# Fitting a nanobody to a bacterial carbonic anhydrase

A surface that mixes hydrophobic side chains, charges and exposed backbone poses a chemical problem: a binder must cover the greasy parts while replacing the hydrogen bonds that polar groups made with water. The target here, a carbonic anhydrase from Candidatus Falkowbacteria, presented such a site across helix, strands and loops.

Target sequence: MSHTCNSLLLTCIDFRFNEAIRDWAKEQGLIKDFDLVSLAGAQKNFLDEDTKSVALKQLEISSRLHGIKTVLLVAHQDCGAYGGSKAFASWDEEKAKYAEDLEKAESLIKERFSILAVRKLILTFDANMNVELKEILKP

Starting nanobody (VHH): QVQLVETGGGLVQPGGSLRLSCTASGFTISGKIMTWYRQAPGKQRELVAVIGGKNGYTNYTDSVRGRFTISRDNTKNMVYLQMNSLKPEDTAVYYCNVLSYNSWGQGTQVTVSS

The two are predicted to dock like this:
């Protein structure tokens, strides 16, 4: 049987977002069409020497075995690997840090896997404490 | 079978306007993140604009912000890119895409030249 998928979705282990990610993926038509990688700190794993080779290896495996074309890097608000929201003076400052690290991760991925598209996304809480997932092009 | 067909390209003078259309078939665009990309000769394909599914957010690459507007018509299953104040550096083949889709149509050529 042929088994290929379009995307690899890389996200944090934070349990608060699991349902939202699944629901969003269904809405986007990604069900049965993405590999899931869940690592504490998500995009930060490309920027830490202790985890970098593991994160890149997942991309290599998914590219070789499943033919992925796209990497979906998913950051989230109040990420424990960054010290949570309390580690920042404001949401704007927190979001800017995630955006900066997402761009650094994207650069590393594209340097190593030039054919992969990279999409940068962030999970946030809205005014009603519902989770939203949005794509970031620039802050 | 997902299919996206781009139309509306053409030759235009600097400062002019064009409106690109993207017709989707084989899936409904409602709820989906839709994007426009462009590719200039000899360059890699780049993201230009994004429109969110449920929340309707939009975002743009810096070089087109304020000049281009992405929009959608879910009832017609179409996405649009209104391109104003066009510059020669906007010359490219423009493609639309859905986040999860891994194939591309032929695109539509936009040429901005005096």
């Amino acid at each position: 049987m042929s088994h290929t998928c379009n995307s690899l979705l890389l996200t944090c282990i934070d349990f608060r977002f699991n349902e939202a990610i699944r629901d969003w993926a269904k809405e986007q038509g990604l069900i049965k069409d993405f590999d899931l990688v869940s690592l504490a700190g998500a995009q930060k794993n490309f920027l830490d020497e202790d985890t970098k080779s593991v994160a890149l290896k997942q991309l290599e495996i998914s590219s070789r075995l499943h033919g992925i074309k796209t990497v979906l890097l998913v950051a989230h608000q109040d990420c424990g690997a960054y010290g949570g929201s309390k580690a920042f003076a404001s949401w704007d400052e927190e979001k800017a840090k995630y955006a900066e690290d997402l761009e650094k991760a994207e650069s590393l991925i594209k340097e190593r896997f030039s054919i992969l598209a990279v999409r940068k996304l962030i999970l946030t809480f809205d005014a009603n404490m519902n989770v939203e997932l949005k794509e970031i092009l620039k802050p | 079978q997902v299919q996206l067909v781009e139309t509306g390209g053409g030759l235009v003078q600097p400062g002019g306007s064009l409106r690109l259309s993207c017709t989707a078939s084989g899936f409904t665009i409602s709820g989906k993140i839709m994007t426009w990309y462009r590719q200039a000769p000899g360059k890699q394909r780049e993201l230009v604009a994004v429109i969110g599914g449920k929340n309707g957010y939009t975002n743009y690459t810096d070089s087109v912000r304020g000049r281009f507007t992405i929009s959608r018509d879910n009832t017609k299953n179409m996405v649009y890119l209104q391109m104003n104040s066009l510059k020669p550096e906007d010359t490219a083949v423009y493609y639309c895409n859905v986040l999860s889709y891994n194939s591309w149509g032929q695109g539509t050529q936009v040429t901005v030249s005096s």

All structures and binding outcomes here were computed, not measured. Numbering runs sequentially along each chain rather than following an antibody scheme. Substitutions always refer to the binder, whose binding loops are CDR1, CDR2 and CDR3.

## 1. Y57P and S100Y

I'd call Y57P with S100Y a predicted loser against the starting design. In CDR2, Y57 had rested on target K134 and hydrogen-bonded to the target's E135 backbone, while the backbone of S100 in CDR3 bonded to target N6. The variant could not be placed confidently. Proline lacks both tyrosine's aromatic ring and its hydroxyl, which may have contributed.

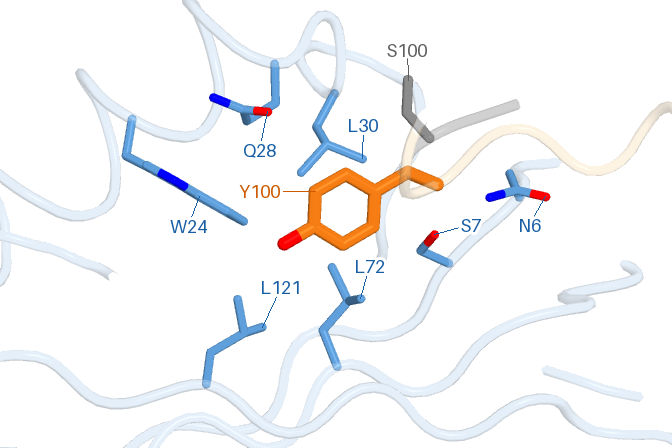
S100Y overlaid on the earlier pose near target N6, Q28 and L30, with the old side chain gray, the new one orange and target residues blue. Each close-up shows one of several predicted models, with close polar atoms joined by dashes; only those that persist from model to model count as bonds in the text.

## 2. K32S and Y101N

K32S with Y101N was predicted to be unfavorable for binding. K32 in CDR1 had lain against target Q28, and Y101 in CDR3 only grazed target N6. No reliable pose emerged, although serine was plausibly too short to cover Q28 as lysine had.

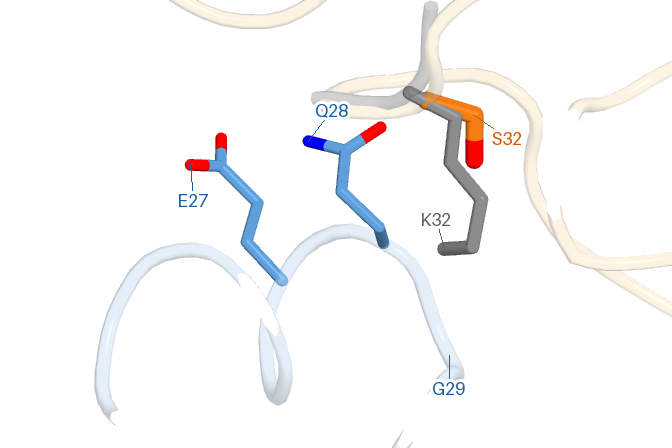
K32S overlaid on the earlier pose beside target E27, Q28 and G29.

## 3. K32L, L99R and N102L

The K32L, L99R, N102L variant was expected to lose affinity. In CDR3, L99 had nestled among target W24, L72 and R119, and N102 had touched target K69. The new arrangement was uncertain, but arginine at 99 would bring a positive charge into a largely hydrophobic patch beside another arginine.

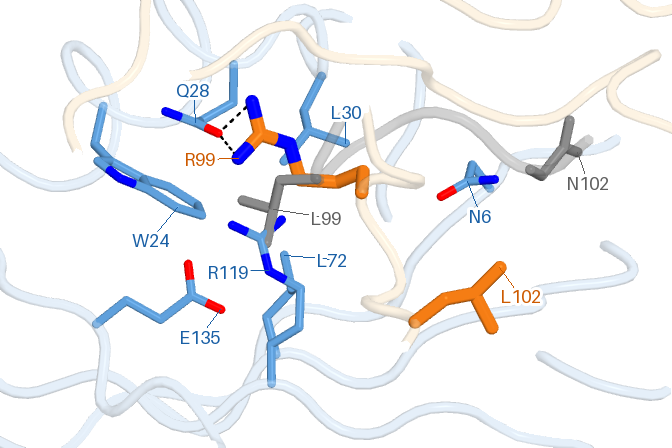
L99R and N102L with target N6, W24, L72 and R119.

## 4. N59Q and S100P

After N59Q and S100P, the modelled interface was plausibly less stable. N59 in CDR2 had only brushed target residues E135 to L137. Proline has no backbone NH and restricts loop shape, so it may have disrupted the bond from position 100 to target N6, though no dependable pose confirmed this.

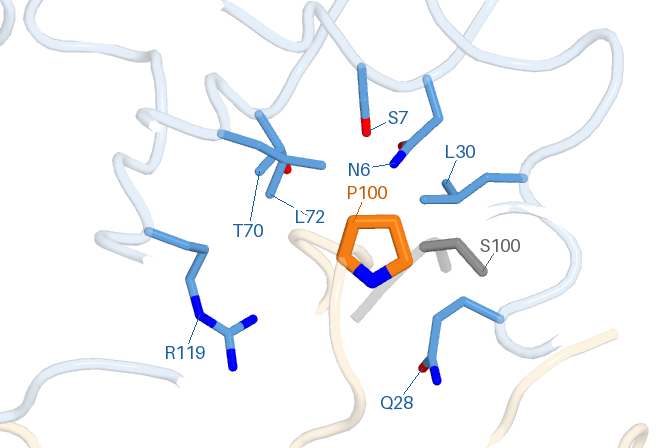
S100P near target N6, Q28 and L30.

## 5. K32R and Y57K

I'd call K32R with Y57K a loser for predicted binding. The new contacts were unresolved. Arginine preserved a long, positive side chain for target Q28, whereas lysine at 57 replaced the ring lying on target K134 with a potentially repelling charge.

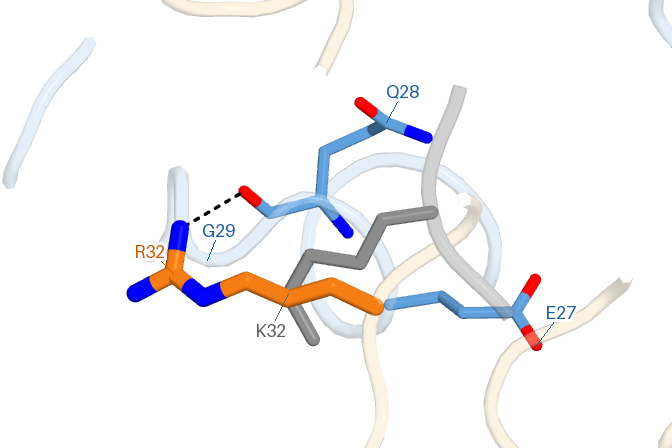
K32R beside target E27, Q28 and G29.

## 6. I29V and N55G

I29V with N55G was computed to be unfavorable for binding. I29 in CDR1 had made no lasting target contact, and N55 in CDR2 scarcely reached target E132. The variant had no trustworthy pose, and the contacts did not explain the loss.

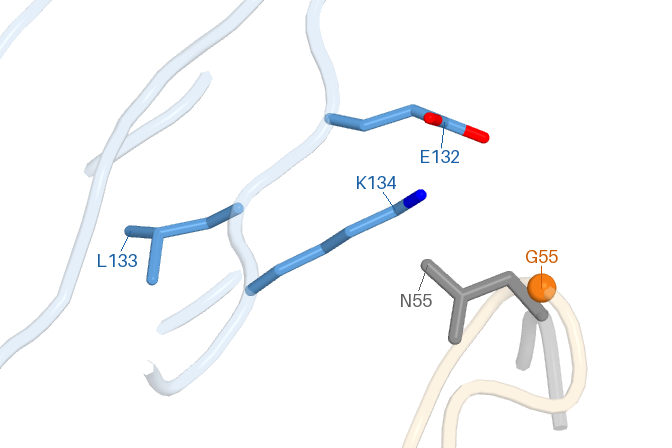
N55G overlaid on the earlier pose near target E132, L133 and K134.

## 7. G31E and Y57L

The G31E, Y57L variant was predicted to lose affinity, leaving the start as the best design so far. The backbone of G31 in CDR1 had bonded to target Q28. With the new placement uncertain, either substitution was suspect: glutamate might repel target E27, and leucine lacked tyrosine's hydrogen-bonding hydroxyl.

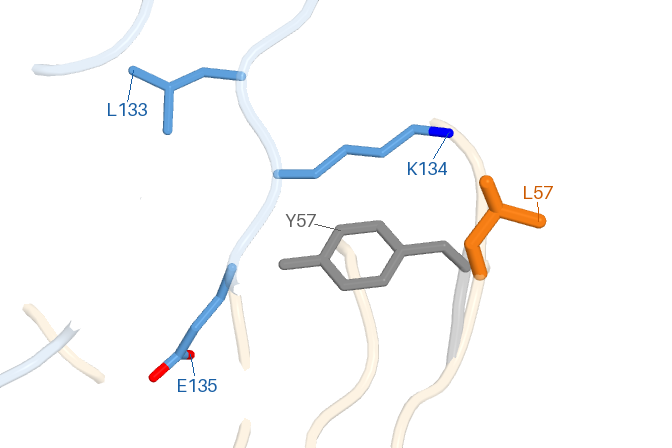
Y57L overlaid on the earlier pose beside target L133, K134 and E135.

## 8. G31A and N102H

After G31A and N102H, the predicted interface was plausibly more stable, and both were carried forward. A31 kept the backbone bond to target Q28 and added contact with target E27. H102 still touched target K69, but also reached target N6 and hydrogen-bonded to target T70.

The added methyl group, the polar ring or both apparently outweighed losses elsewhere: binder V50 left target E135, binder L99 left target L72, and binder S100 lost its bond to target N6.

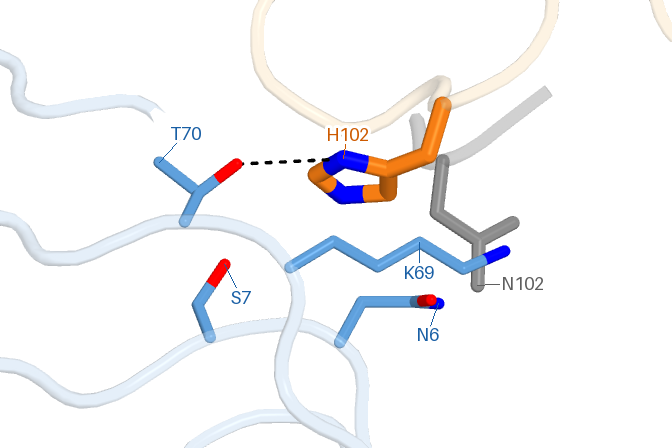
N102H with target N6, K69 and T70.

## 9. A31S, K32G and I33V

I'd call A31S, K32G and I33V together a heavy predicted loser against the new best design so far. This CDR1 stretch had gripped the target helix at W24, E27 and Q28, with I33 covering W24 and bonding through its backbone to Q28. No convincing pose remained. Shorter side chains at 32 and 33, plus glycine's flexibility, may have loosened that grip.

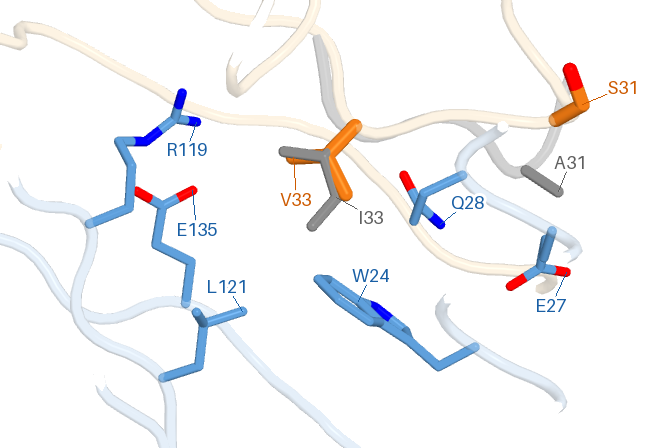
I33V and A31S overlaid on the earlier pose near target W24, E27 and Q28.

## 10. K32R and N59D

K32R with N59D was predicted to be strongly favorable for binding, and both were kept. R32 still lay against target Q28 and now hydrogen-bonded to its backbone, a role suited to arginine's long reach and hydrogen-bond donors. Position 59 stayed against target L137, while the hydrogen bond it had by then formed shifted from the target's E135 backbone to that of L137. Aspartate is a good acceptor for a backbone NH.

Binder V50 also regained target E135, while binder K54 drew away from target E27. K32R had appeared in losing variant 5, so its companions evidently mattered.

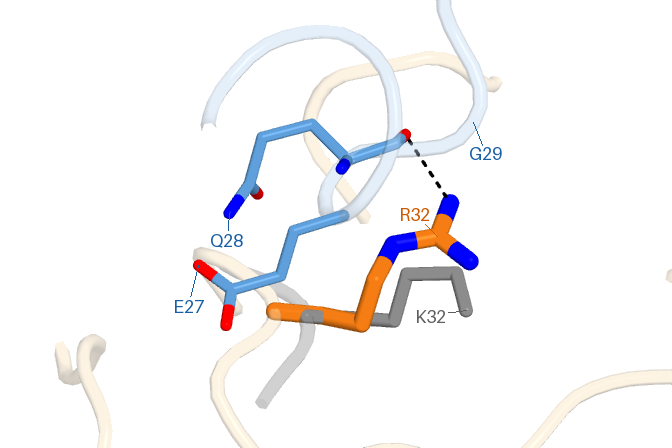
K32R with target E27, Q28 and G29.

## 11. Y57K, S100Y and H102S

The Y57K, S100Y, H102S variant was expected to lose much of its affinity. Each replaced residue had supplied a hydrogen bond: Y57 to the target's E135 backbone, S100 by now to its Q28 backbone, and H102 to its T70. Disturbing them together may explain why no clear binding geometry emerged.

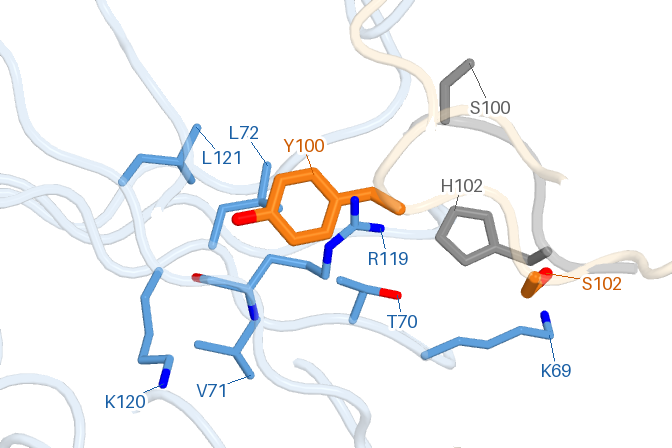
S100Y and H102S overlaid on the earlier pose near target K69, T70, L72 and R119.

## 12. D59A, S100Q and H102E

After D59A, S100Q and H102E, the modelled interface was plausibly far less stable. A59 still touched target L137 but lost the bond to its backbone. E102 touched target K69 but gave up target N6 and T70. Q100 traded the bond to target Q28 for bonds to target N6 and G29, and reached target L30. Those gains apparently could not repay the losses.

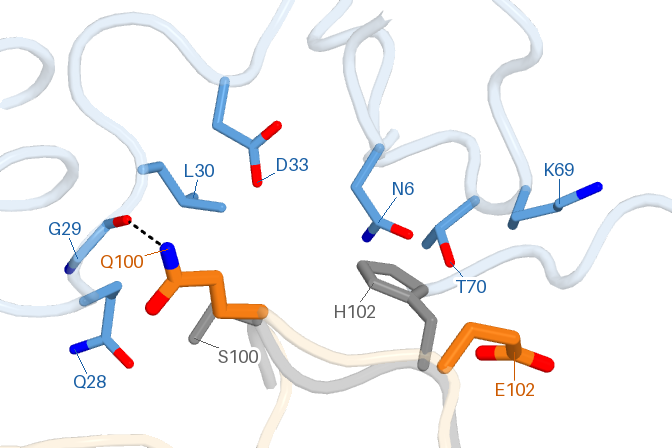
S100Q and H102E with target N6, G29, L30, K69 and T70.

## 13. R32L and L99Y

I'd call R32L with L99Y a predicted loser. L32 stayed against target Q28 but lost the bond to its backbone, which a hydrocarbon side chain cannot supply. The larger Y99 added contact with target L30 and L72 and bonded to target E135, while binder H102 exchanged target K69 and T70 for D33. Broader contact at 99 was not enough, perhaps because arginine's bond mattered more.

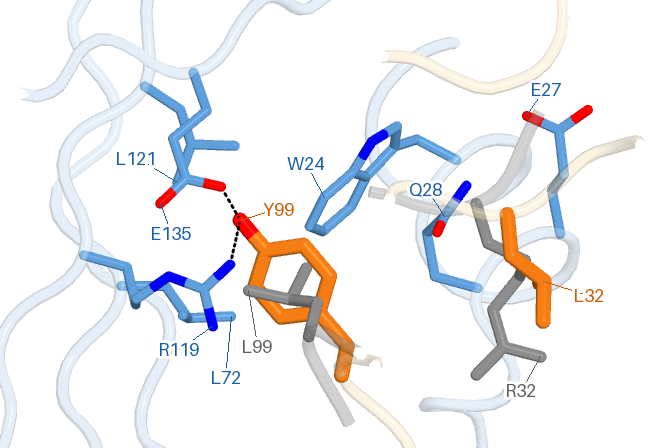
L99Y and R32L with target W24, Q28, L72 and E135.

## 14. K54R, N55S and L99M

K54R, N55S and L99M together were computed to be favorable for binding, and all were carried forward. In CDR2, R54 formed a salt bridge with target E27, which lysine had by then only skimmed. S55 hydrogen-bonded to target E132, where asparagine had held no steady contact, and binder Y57 also reached E132.

Flexible, nonpolar M99 retained target W24, Q28 and R119 and recovered L72. Binder H102 lost target K69 and T70, a cost the combined gains seemingly covered.

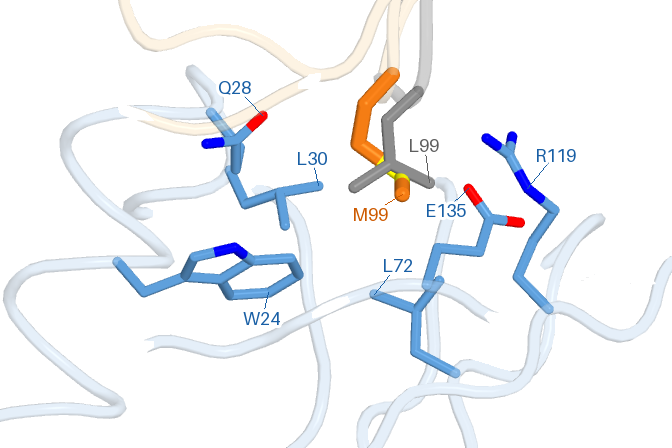
L99M among target W24, Q28, L72 and R119.

## 15. R32W and G53L

The R32W, G53L variant was predicted to lose affinity sharply. R32 had been bonding to the backbone of target E27 and Q28, which tryptophan would struggle to reproduce. G53 hardly met target E132, but leucine there may have strained CDR2. Without a credible pose, both explanations remained tentative.

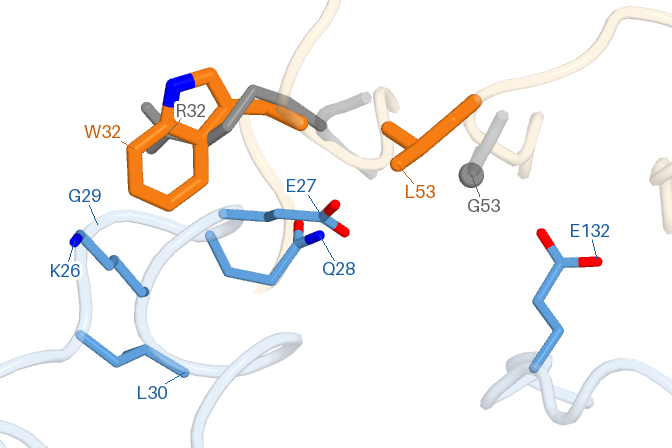
R32W and G53L overlaid on the earlier pose near target E27, Q28 and E132.

## 16. V50H, Y57P and H102G

After V50H, Y57P and H102G, the computed interface was plausibly much less stable. V50 had sat against target E135 and L137, Y57 along target E132, K134 and E135, and H102 against target N6. The variant's position was doubtful, but a bulkier polar residue at 50 and proline at 57 could have spoiled the fit of CDR2 along the target strand.

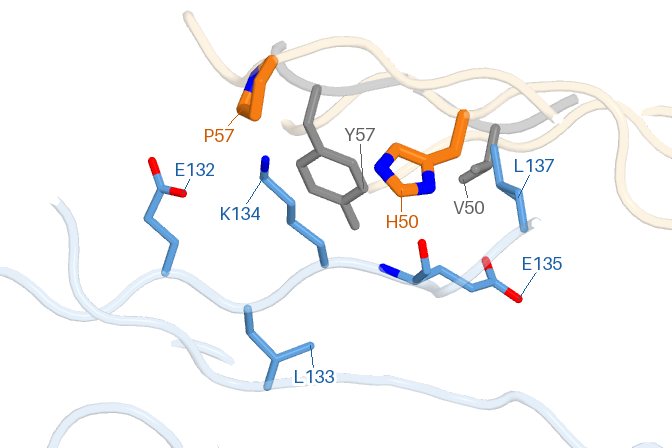
V50H and Y57P near target E132, K134, E135 and L137.

## What this target wants from a binder

The best design overall was variant 14, predicted to bind far better than the start, with a confidently modelled interface. It carried G31A, K32R, K54R, N55S, N59D, L99M and N102H.

Final sequence: QVQLVETGGGLVQPGGSLRLSCTASGFTISARIMTWYRQAPGKQRELVAVIGGRSGYTDYTDSVRGRFTISRDNTKNMVYLQMNSLKPEDTAVYYCNVMSYHSWGQGTQVTVSS

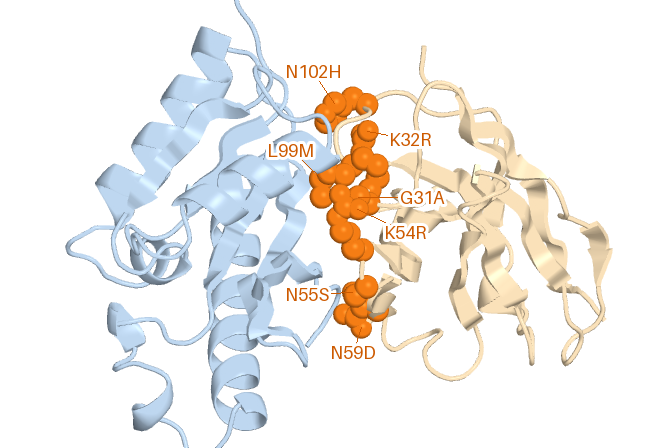
The final complex, with the target pale blue, the binder pale orange and side chains that differ from the start as orange spheres.

Because substitutions always came in groups, preferences at single positions remain inferences. At the target's W24, E27 and Q28 helix, the predictions favored small alanine at binder position 31, hydrogen-bonding arginine at 32, hydrophobic isoleucine at 33 and salt-bridging arginine at 54. Along target E132 to L137, they favored compact valine at 50, a small hydroxyl at 55, tyrosine at 57 and an acceptor such as aspartate at 59.

In CDR3, they favored flexible, nonpolar methionine at 99, small polar serine at 100 and histidine at 102. The binder's framework completed the interface, with Y37 bonding to target R119, and L47 and T61 covering target L137.

The predictions argued against variants that replaced the binder's Y57, introduced proline at 57 or 100, put a short or hydrophobic residue at 32, or placed arginine or tyrosine at 99. Overall, they favored snug packing that preserved hydrogen bonds to the target's exposed backbone.